# Shaping a minibinder against a Brachybacterium DUF222 protein

A glutamate offers a polar foothold among the methionine, phenylalanine and leucine side chains of a largely helical site on the target, a DUF222 domain-containing protein from Brachybacterium. Facing it is a minibinder of 77 residues. All structures and mutational effects described here come from computation, and none has been measured in an experiment.

Target sequence: MEFPDIMEAFLLDPTPETRRPLRAAILGDRTFDPRIALREQLGEAPSPQAVLGTIGARMPGLFLSPQAHGLLARAHQALGQESDAERERKLSLLALHEIEDSGTGTVDSPLEVLRVQDEYDHLQATRRRSTAQRLHRTDEGEVDVHTLEDGTELWFCLLWRSPAFV

Starting binder sequence: MSLADLFSEEDRRLLIRIHGMGIEPLVDRGMEFAEEHGISSEEVYILAAYVLHEMPESSAEEISEEILRRLSEEVFG

Backbone model:
């Protein structure tokens, strides 16, 4: 099944069953980079055109990145392209939902992420702050564990290091 | 609102087309041309994004040819 067909199935009906093939396709795509650092690559005050070009060159690997779609939305808005901006805002929110829907954030049900930045996108969206972070390895894969300001923990499964979860 | 209602059919088609086809098959020939004539890779990617949006029913090959045609026009007039 080609990437556009997998993506269409997901956009028509976002469920765990349509999300799984999409995540697998993203993980296997040559544009995928689990340590992508878009703000560093773009620098300070990037032009809207630079945002479009930089992120566009990394699709479909960034398709489920909340940050990427948020940046695209702001770039389109700056260019007066409101319909494009709204579509990207919706996709940014959907990408955040797919992280939130993947688990409870506990040791028994970690949130599932495609890249390191997704962890921080989730923390920002839920208005939580991480004070410490540690990598934890299990037989099933690797997880990042964040200690939050309130002293609780938030567990993230690193999908690119955890094939049993995919 | 249901997640299934988040995008119109048009929204889905545009998102799939823009994000799902991968930009690199669309720009390979244009990138070679651009390197020969001193055109930046950023300009090629931006042009590809615009052509992709303008030609919703076209194949990847047709889009690639249009990118190359526009780059050639910029160089040769």
């Amino acid at each position: 099944m080609e990437f556009p067909d997998i993506m269409e199935a997901f956009l028509l009906d976002p469920t765990p069953e349509t999300r799984r093939p999409l995540r697998a396709a993203i993980l296997g795509d040559r544009t995928f980079d689990p340590r992508i650092a878009l703000r560093e690559q773009l620098g300070e005050a990037p032009s809207p055109q630079a945002v479009l070009g930089t992120i566009g060159a990394r699709m479909p690997g960034l398709f489920l990145s909340p940050q990427a779609h948020g940046l695209l939305a702001r770039a389109h808005q700056a260019l007066g392209q409101e319909s494009d901006a709204e579509r990207e805002r919706k996709l940014s929110l959907l990408a955040l939902h797919e992280i939130e829907d993947s688990g409870t954030g506990t040791v028994d049900s970690p949130l599932e992420v495609l890249r390191v930045q997704d962890e921080y996108d989730h923390l920002q969206a839920t208005r939580r702050r991480s004070t410490a972070q540690r990598l934890h390895r299990t037989d099933e894969g690797e997880v990042d564990v964040h200690t939050l300001e309130d002293g609780t923990e938030l567990w993230f499964c690193l999908l690119w290091r955890s094939p049993a979860f995919v | 609102m249901s997640l299934a209602d988040l995008f119109s059919e048009e929204d889905r088609r545009l998102l799939i087309r823009i994000h799902g086809m991968g930009i690199e098959p669309l720009v390979d020939r244009g990138m070679e041309f651009a390197e020969e004539h001193g055109i930046s890779s950023e300009e090629v990617y931006i042009l590809a994004a615009y052509v992709l949006h303008e030609m919703p029913e076209s194949s990847a090959e047709e889009i690639s040819e249009e990118i190359l045609r526009r780059l050639s026009e910029e160089v040769f007039g």

That glutamate is the target's E88, and it forms a hydrogen bond with H19 in the binder's first helix. The binder's opening loop lies along target K90 and L94, its second helix reaches target R30, and its third runs past target Q49 and A57. Each mutant is made from and compared with the running best, initially the starting design.

## H19K

Besides bonding to E88, binder H19 nestles against target M59, F63 and H69. Replacing it with lysine is expected to hurt badly. The mutant cannot be placed reliably on the target. Although lysine could pair with a glutamate, its flexible, charged chain is probably a poor substitute for a compact ring in a partly nonpolar pocket.

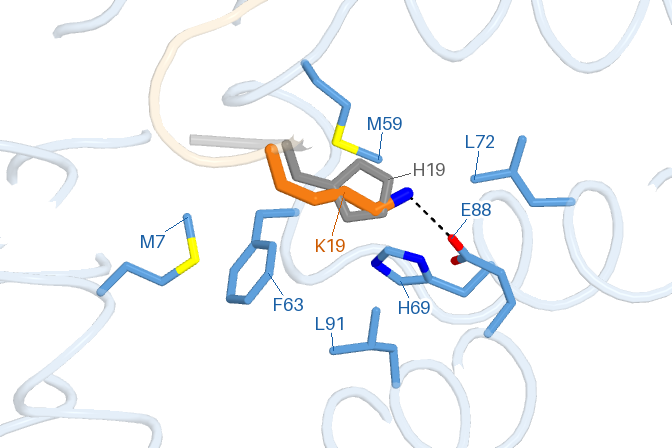
H19K is shown with the old side chain in gray, the new one in orange, and target residues, including M59, F63, H69 and E88, in blue. Dashes in these pictures mark polar contacts in a single prediction; some don't hold up in repeat predictions, and the text doesn't count them.

## H19F

Phenylalanine now replaces the same histidine, the partner of target E88. This mutation, too, is expected to hurt greatly, and no dependable binding arrangement emerges. Phenylalanine keeps a flat ring but cannot make the hydrogen bond, suggesting that the pocket needs ring shape and polarity together.

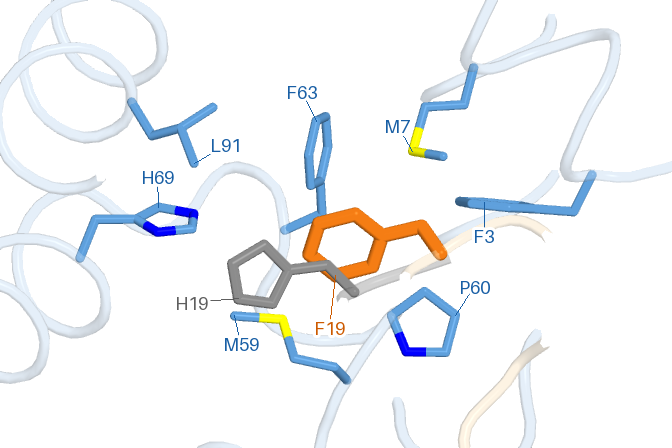
H19F is shown among target M59, P60, F63 and H69.

## E42Q

Binder E42, in the third helix, only grazes target A50. Changing it to glutamine is expected to hurt severely, leaving the binder's placement uncertain. The mutation removes a negative charge while preserving size, but the faint original contact does not explain so large an effect.

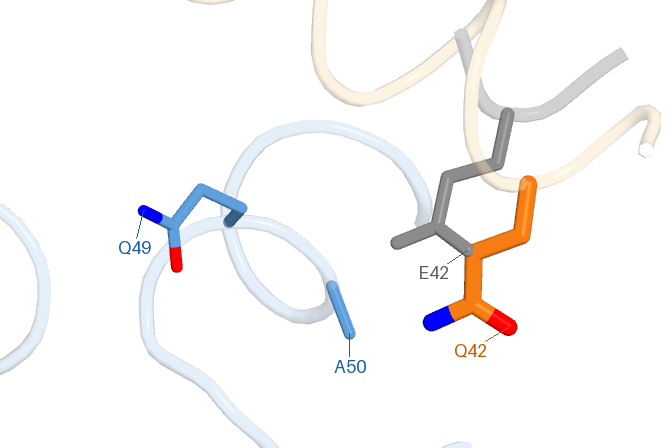
E42Q appears beside target Q49 and A50.

## R12H and L14W

These mutations both fall in the binder's first helix, where R12 rests on target L11 and L12, and L14 on target R87. Together they are expected to hurt a great deal. The complex cannot be modelled with confidence. Histidine may lack arginine's reach, or tryptophan may be too bulky, but the pair does not separate these possibilities.

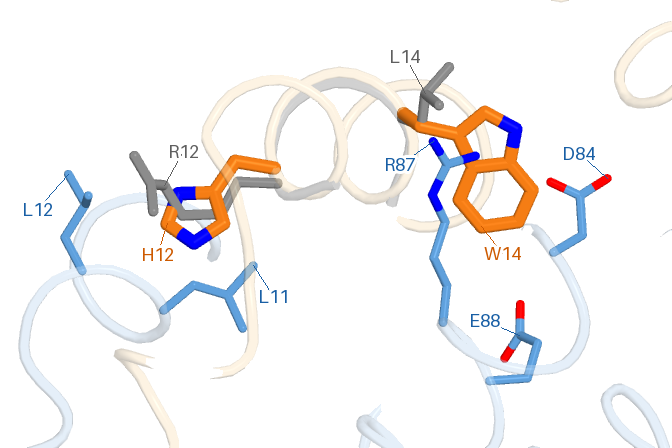
R12H and L14W are shown with target L11, L12 and R87.

## L15I

Binder L15 sits a helical turn from H19 and touches target L11, R87 and L91. Switching to isoleucine is expected to help greatly, and this mutant becomes the running best.

I15 keeps those neighbors and adds target F63. Elsewhere, binder F7 gains target R87, while binder L6 loses target L94 and binder I16 loses target L11. Isoleucine has the same atoms as leucine but branches closer to the backbone, a shape that seems to fit this hydrophobic patch better.

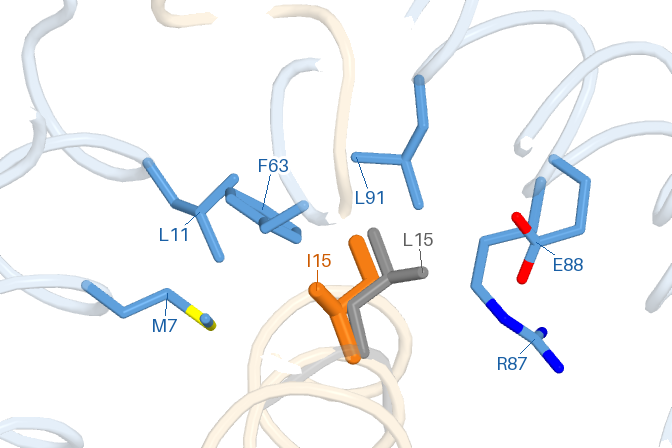
L15I is shown among target L11, F63, R87 and L91.

## I16L

The reverse swap comes next door, where binder I16 meets target P4, M7 and E8. Leucine here is expected to hurt. It touches the same residues, and binder E24 picks up packing against target R30, so the contacts offer no clear cause. The preferred branching may simply depend on the local surface.

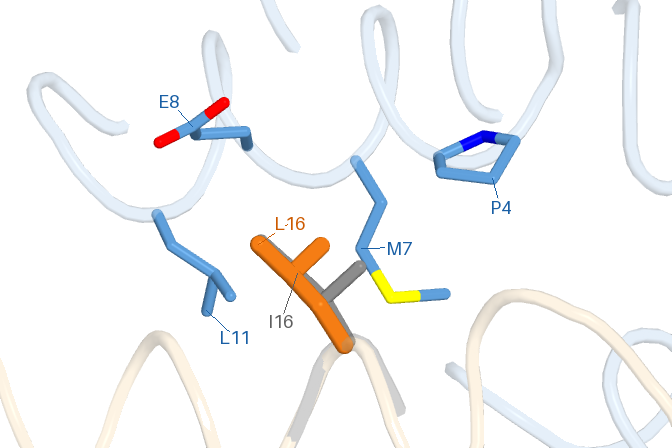
I16L faces target P4, M7, E8 and L11.

## A49V

In the binder's third helix, A49 lies against target G53 and G56. Enlarging it to valine is expected to hurt considerably.

V49 only brushes target L52 and G56. Binder I46 gains target Q49, but binder Y50 and H53 lose target L52, and binder I23 loses target A57. Glycines let helices approach closely, and valine's extra methyl groups probably wedge these helices apart.

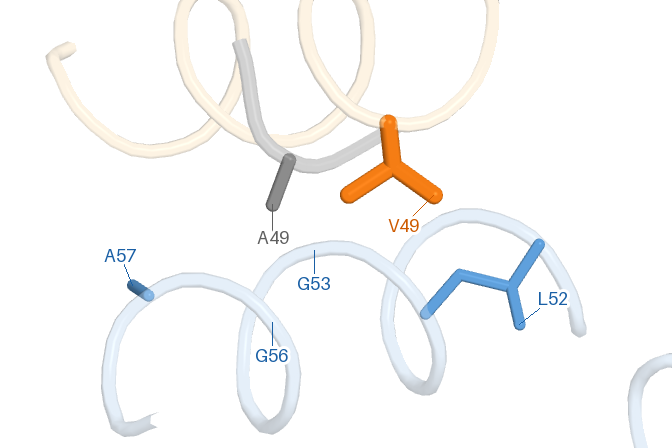
A49V is shown against target L52, G53, G56 and A57.

## D11N and I15A

In the first helix, binder D11 forms a salt bridge with target R87, while I15 contacts target L11, F63, R87 and L91. Changing them to asparagine and alanine is expected to hurt sharply. No trustworthy complex results. The lost charge, the lost hydrophobic bulk or both could be responsible.

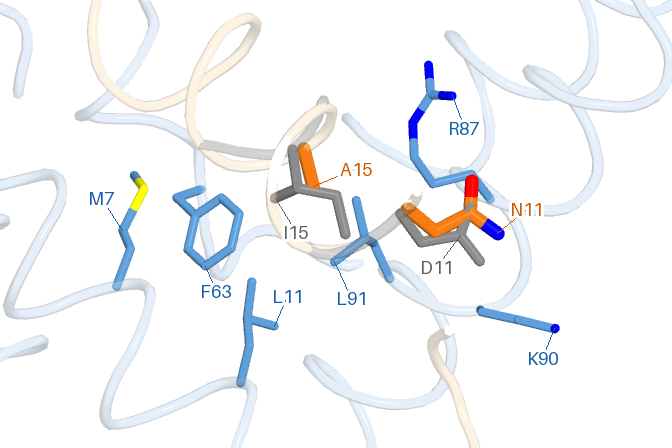
D11N and I15A appear with target L11, F63, R87, K90 and L91.

## I23V

Binder I23, in the loop after the first helix, leans on target A57. Trimming it to valine is expected to help, and the mutation joins L15I in the running best.

V23 makes only glancing contact with target G56, but binder E42 now forms a salt bridge with target R58. The smaller side chain may let the binder settle so that these charges meet, which would place the benefit away from the mutation itself.

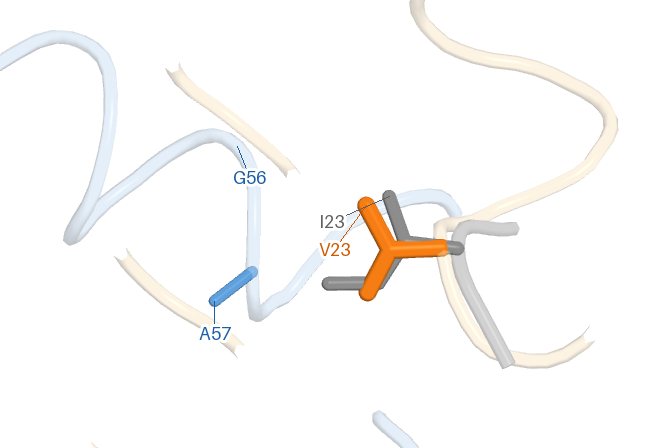
I23V is shown near target G56 and A57.

## H19F in the L15I, I23V background

Binder H19 still touches target M59, F63 and H69 and bonds to E88. Phenylalanine is again expected to hurt badly, with no convincing placement of the binder. The same result in both backgrounds strengthens the inference that histidine's hydrogen bond matters.

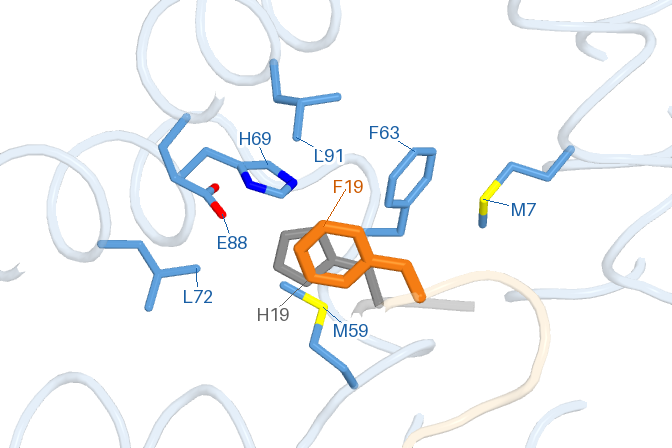
H19F is shown with target M59, F63, H69 and E88.

## G22L

Binder G22, in the same loop as V23, skims target M59 and P60. A leucine here is expected to hurt substantially. L22 finds no consistent partner on the target. Glycine may allow a backbone turn that leucine disfavors, or there may be no room for a side chain.

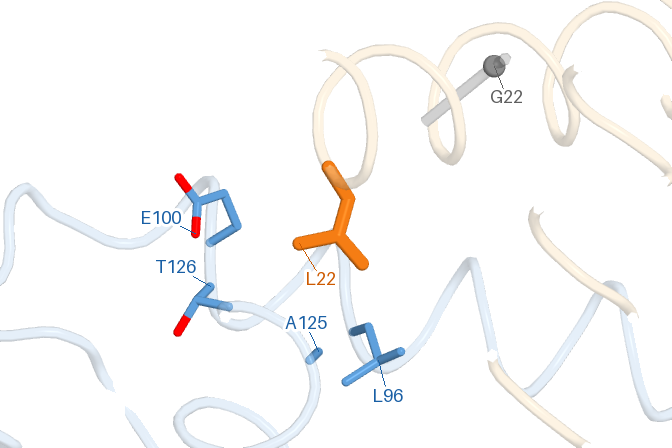
G22L is shown with the old binder overlaid on the new pose, near target L96, E100, A125 and T126.

## E42L

Binder E42, now paired with target R58, becomes leucine. The change is expected to hurt a lot.

L42 touches target G53, and the salt bridge is gone. The third helix's contacts also shift: binder Y45 gains target G53 and A57, binder I46 trades target G53 for Q49, and binder A49 loses target G53 and G56. Both glutamine and leucine remove the charge at this position, so charge probably matters, although E42Q fares poorly even in a design without the bridge.

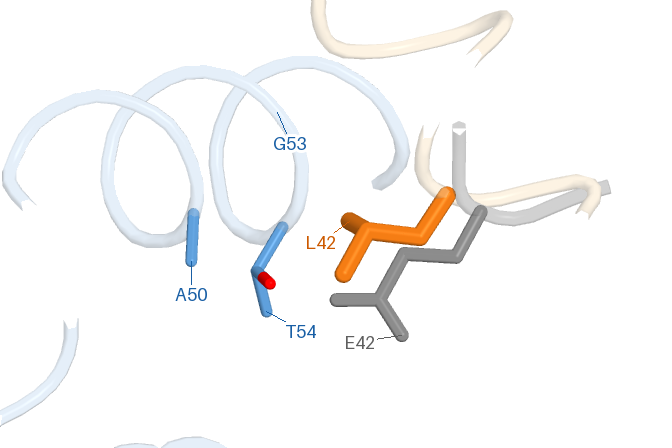
E42L is shown with the old binder overlaid on the new pose, beside target A50, G53 and T54.

## L3Y and E24D

Binder L3, in the opening loop, contacts target P14, L94 and H97, while E24, in the second helix, forms a salt bridge with target R30. Tyrosine and aspartate at these positions are together expected to help, and both enter the running best.

Y3 keeps target L94 and H97 but loses P14, and D24 preserves the bridge. The aromatic ring may suit that surface, or the shorter acid may give up less freedom on pairing. Neither mutation can be credited alone.

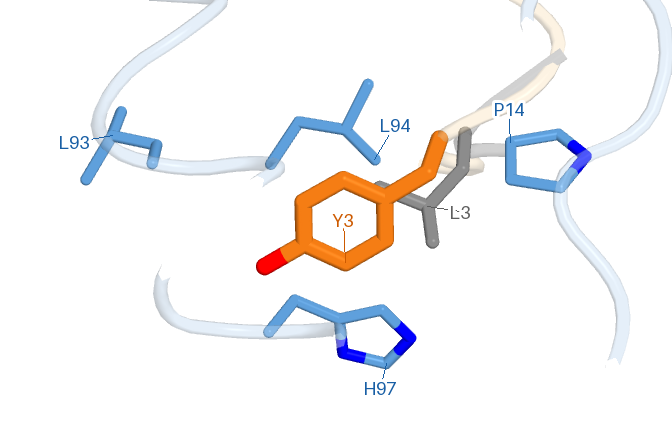
L3Y is shown with target P14, L93, L94 and H97.

## I46V

Binder I46, in the third helix, covers target G53. Shortening it to valine is expected to make little difference, so the running best keeps isoleucine. V46 still reaches G53, suggesting that the missing methyl group contributes little.

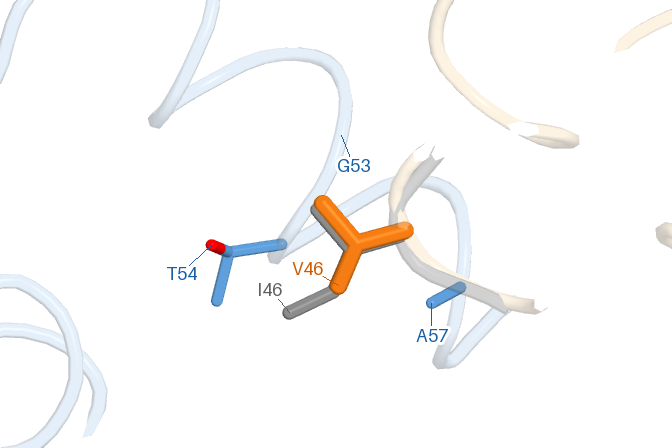
I46V appears opposite target G53, T54 and A57.

## Y45K

The adjacent binder residue, Y45, lies against target R30. Lysine is expected neither to help nor to hurt appreciably, and tyrosine stays. K45 brings a positive charge near that arginine, while binder H53 gains contact with target H76. The new contact may offset the repulsion, or water may screen the charges.

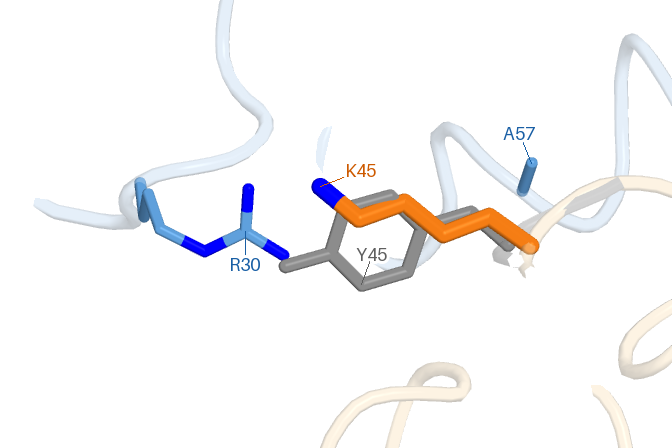
Y45K is shown with target R30 and A57.

## L14D

Back in the first helix, binder L14 rests against target R87. Mutation to aspartate is expected to hurt.

D14 still touches R87 but forms no salt bridge with it. Binder F7 loses target L11 and R87 while gaining L94. Binder D11 loses its packing against R87 but adds a bridge to target K90, and binder A4 gains target P14. Arginine has a nonpolar stem beneath its charged tip, and leucine probably suits that stem better than an acid does.

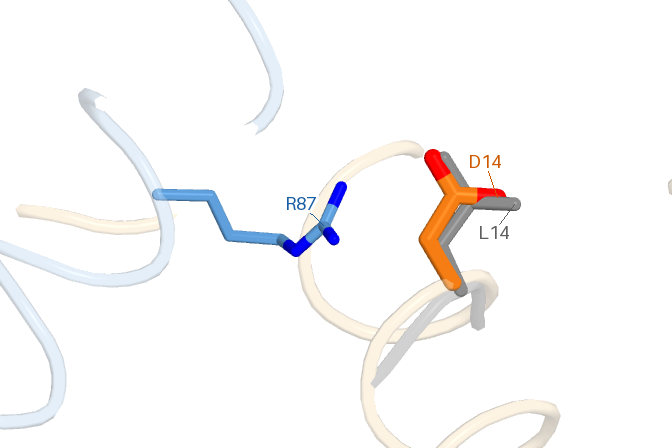
L14D is shown beside target R87.

## F7L and G22L

Binder F7, in the opening loop, spans target L11, R87, K90 and L91, and binder G22 lightly touches target M59. Turning both into leucine is expected to hurt heavily. The binder has no reliable modelled position. G22L alone is very unfavorable in an earlier background and could account for this, so the effect of F7L remains unknown.

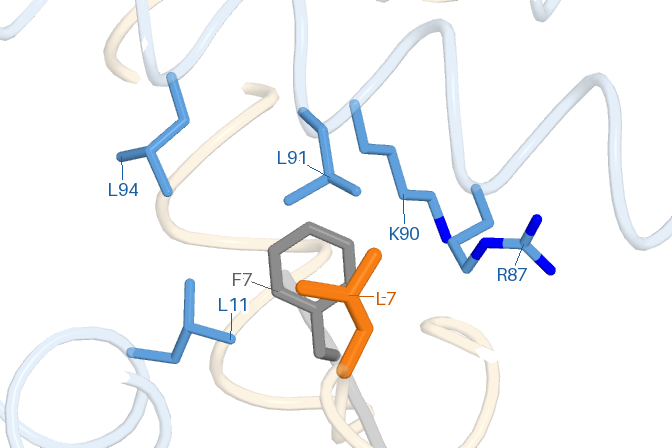
F7L is shown among target L11, R87, K90, L91 and L94.

## The final design

The overall best carries L3Y, L15I, I23V and E24D. Together these mutations are expected to help greatly relative to the start, and the interface is predicted with confidence.

Final binder sequence: MSYADLFSEEDRRLIIRIHGMGVDPLVDRGMEFAEEHGISSEEVYILAAYVLHEMPESSAEEISEEILRRLSEEVFG

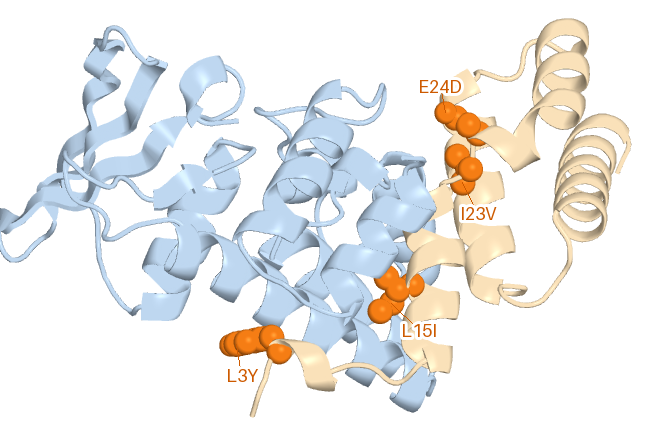
The whole final complex is shown with the target in pale blue, the binder in pale orange and the side chains that differ from the start as orange spheres.

## What this target wants from a binder

The predictions favor a first helix that presents histidine at position 19, within hydrogen-bonding reach of target E88, and isoleucines at 15 and 16 against the neighboring surface. Around target R87, they prefer leucine to aspartate at binder position 14. Binder F7, D11 and R12 also line this part of the interface, though none is mutated alone.

Acids at binder positions 24 and 42 pair with target R30 and R58. Aspartate at 24 is favored in combination with tyrosine at 3, which lies on target L94 and H97. Along the target's stretch from G53 to P60, the predictions favor small binder residues: glycine at 22, valine at 23 and alanine at 49. Binder positions 45 and 46 appear more forgiving, tolerating lysine and valine respectively.

The changes to avoid, according to the predictions, are replacing binder H19 with lysine or phenylalanine, neutralizing E42, and adding bulk at 22 or 49.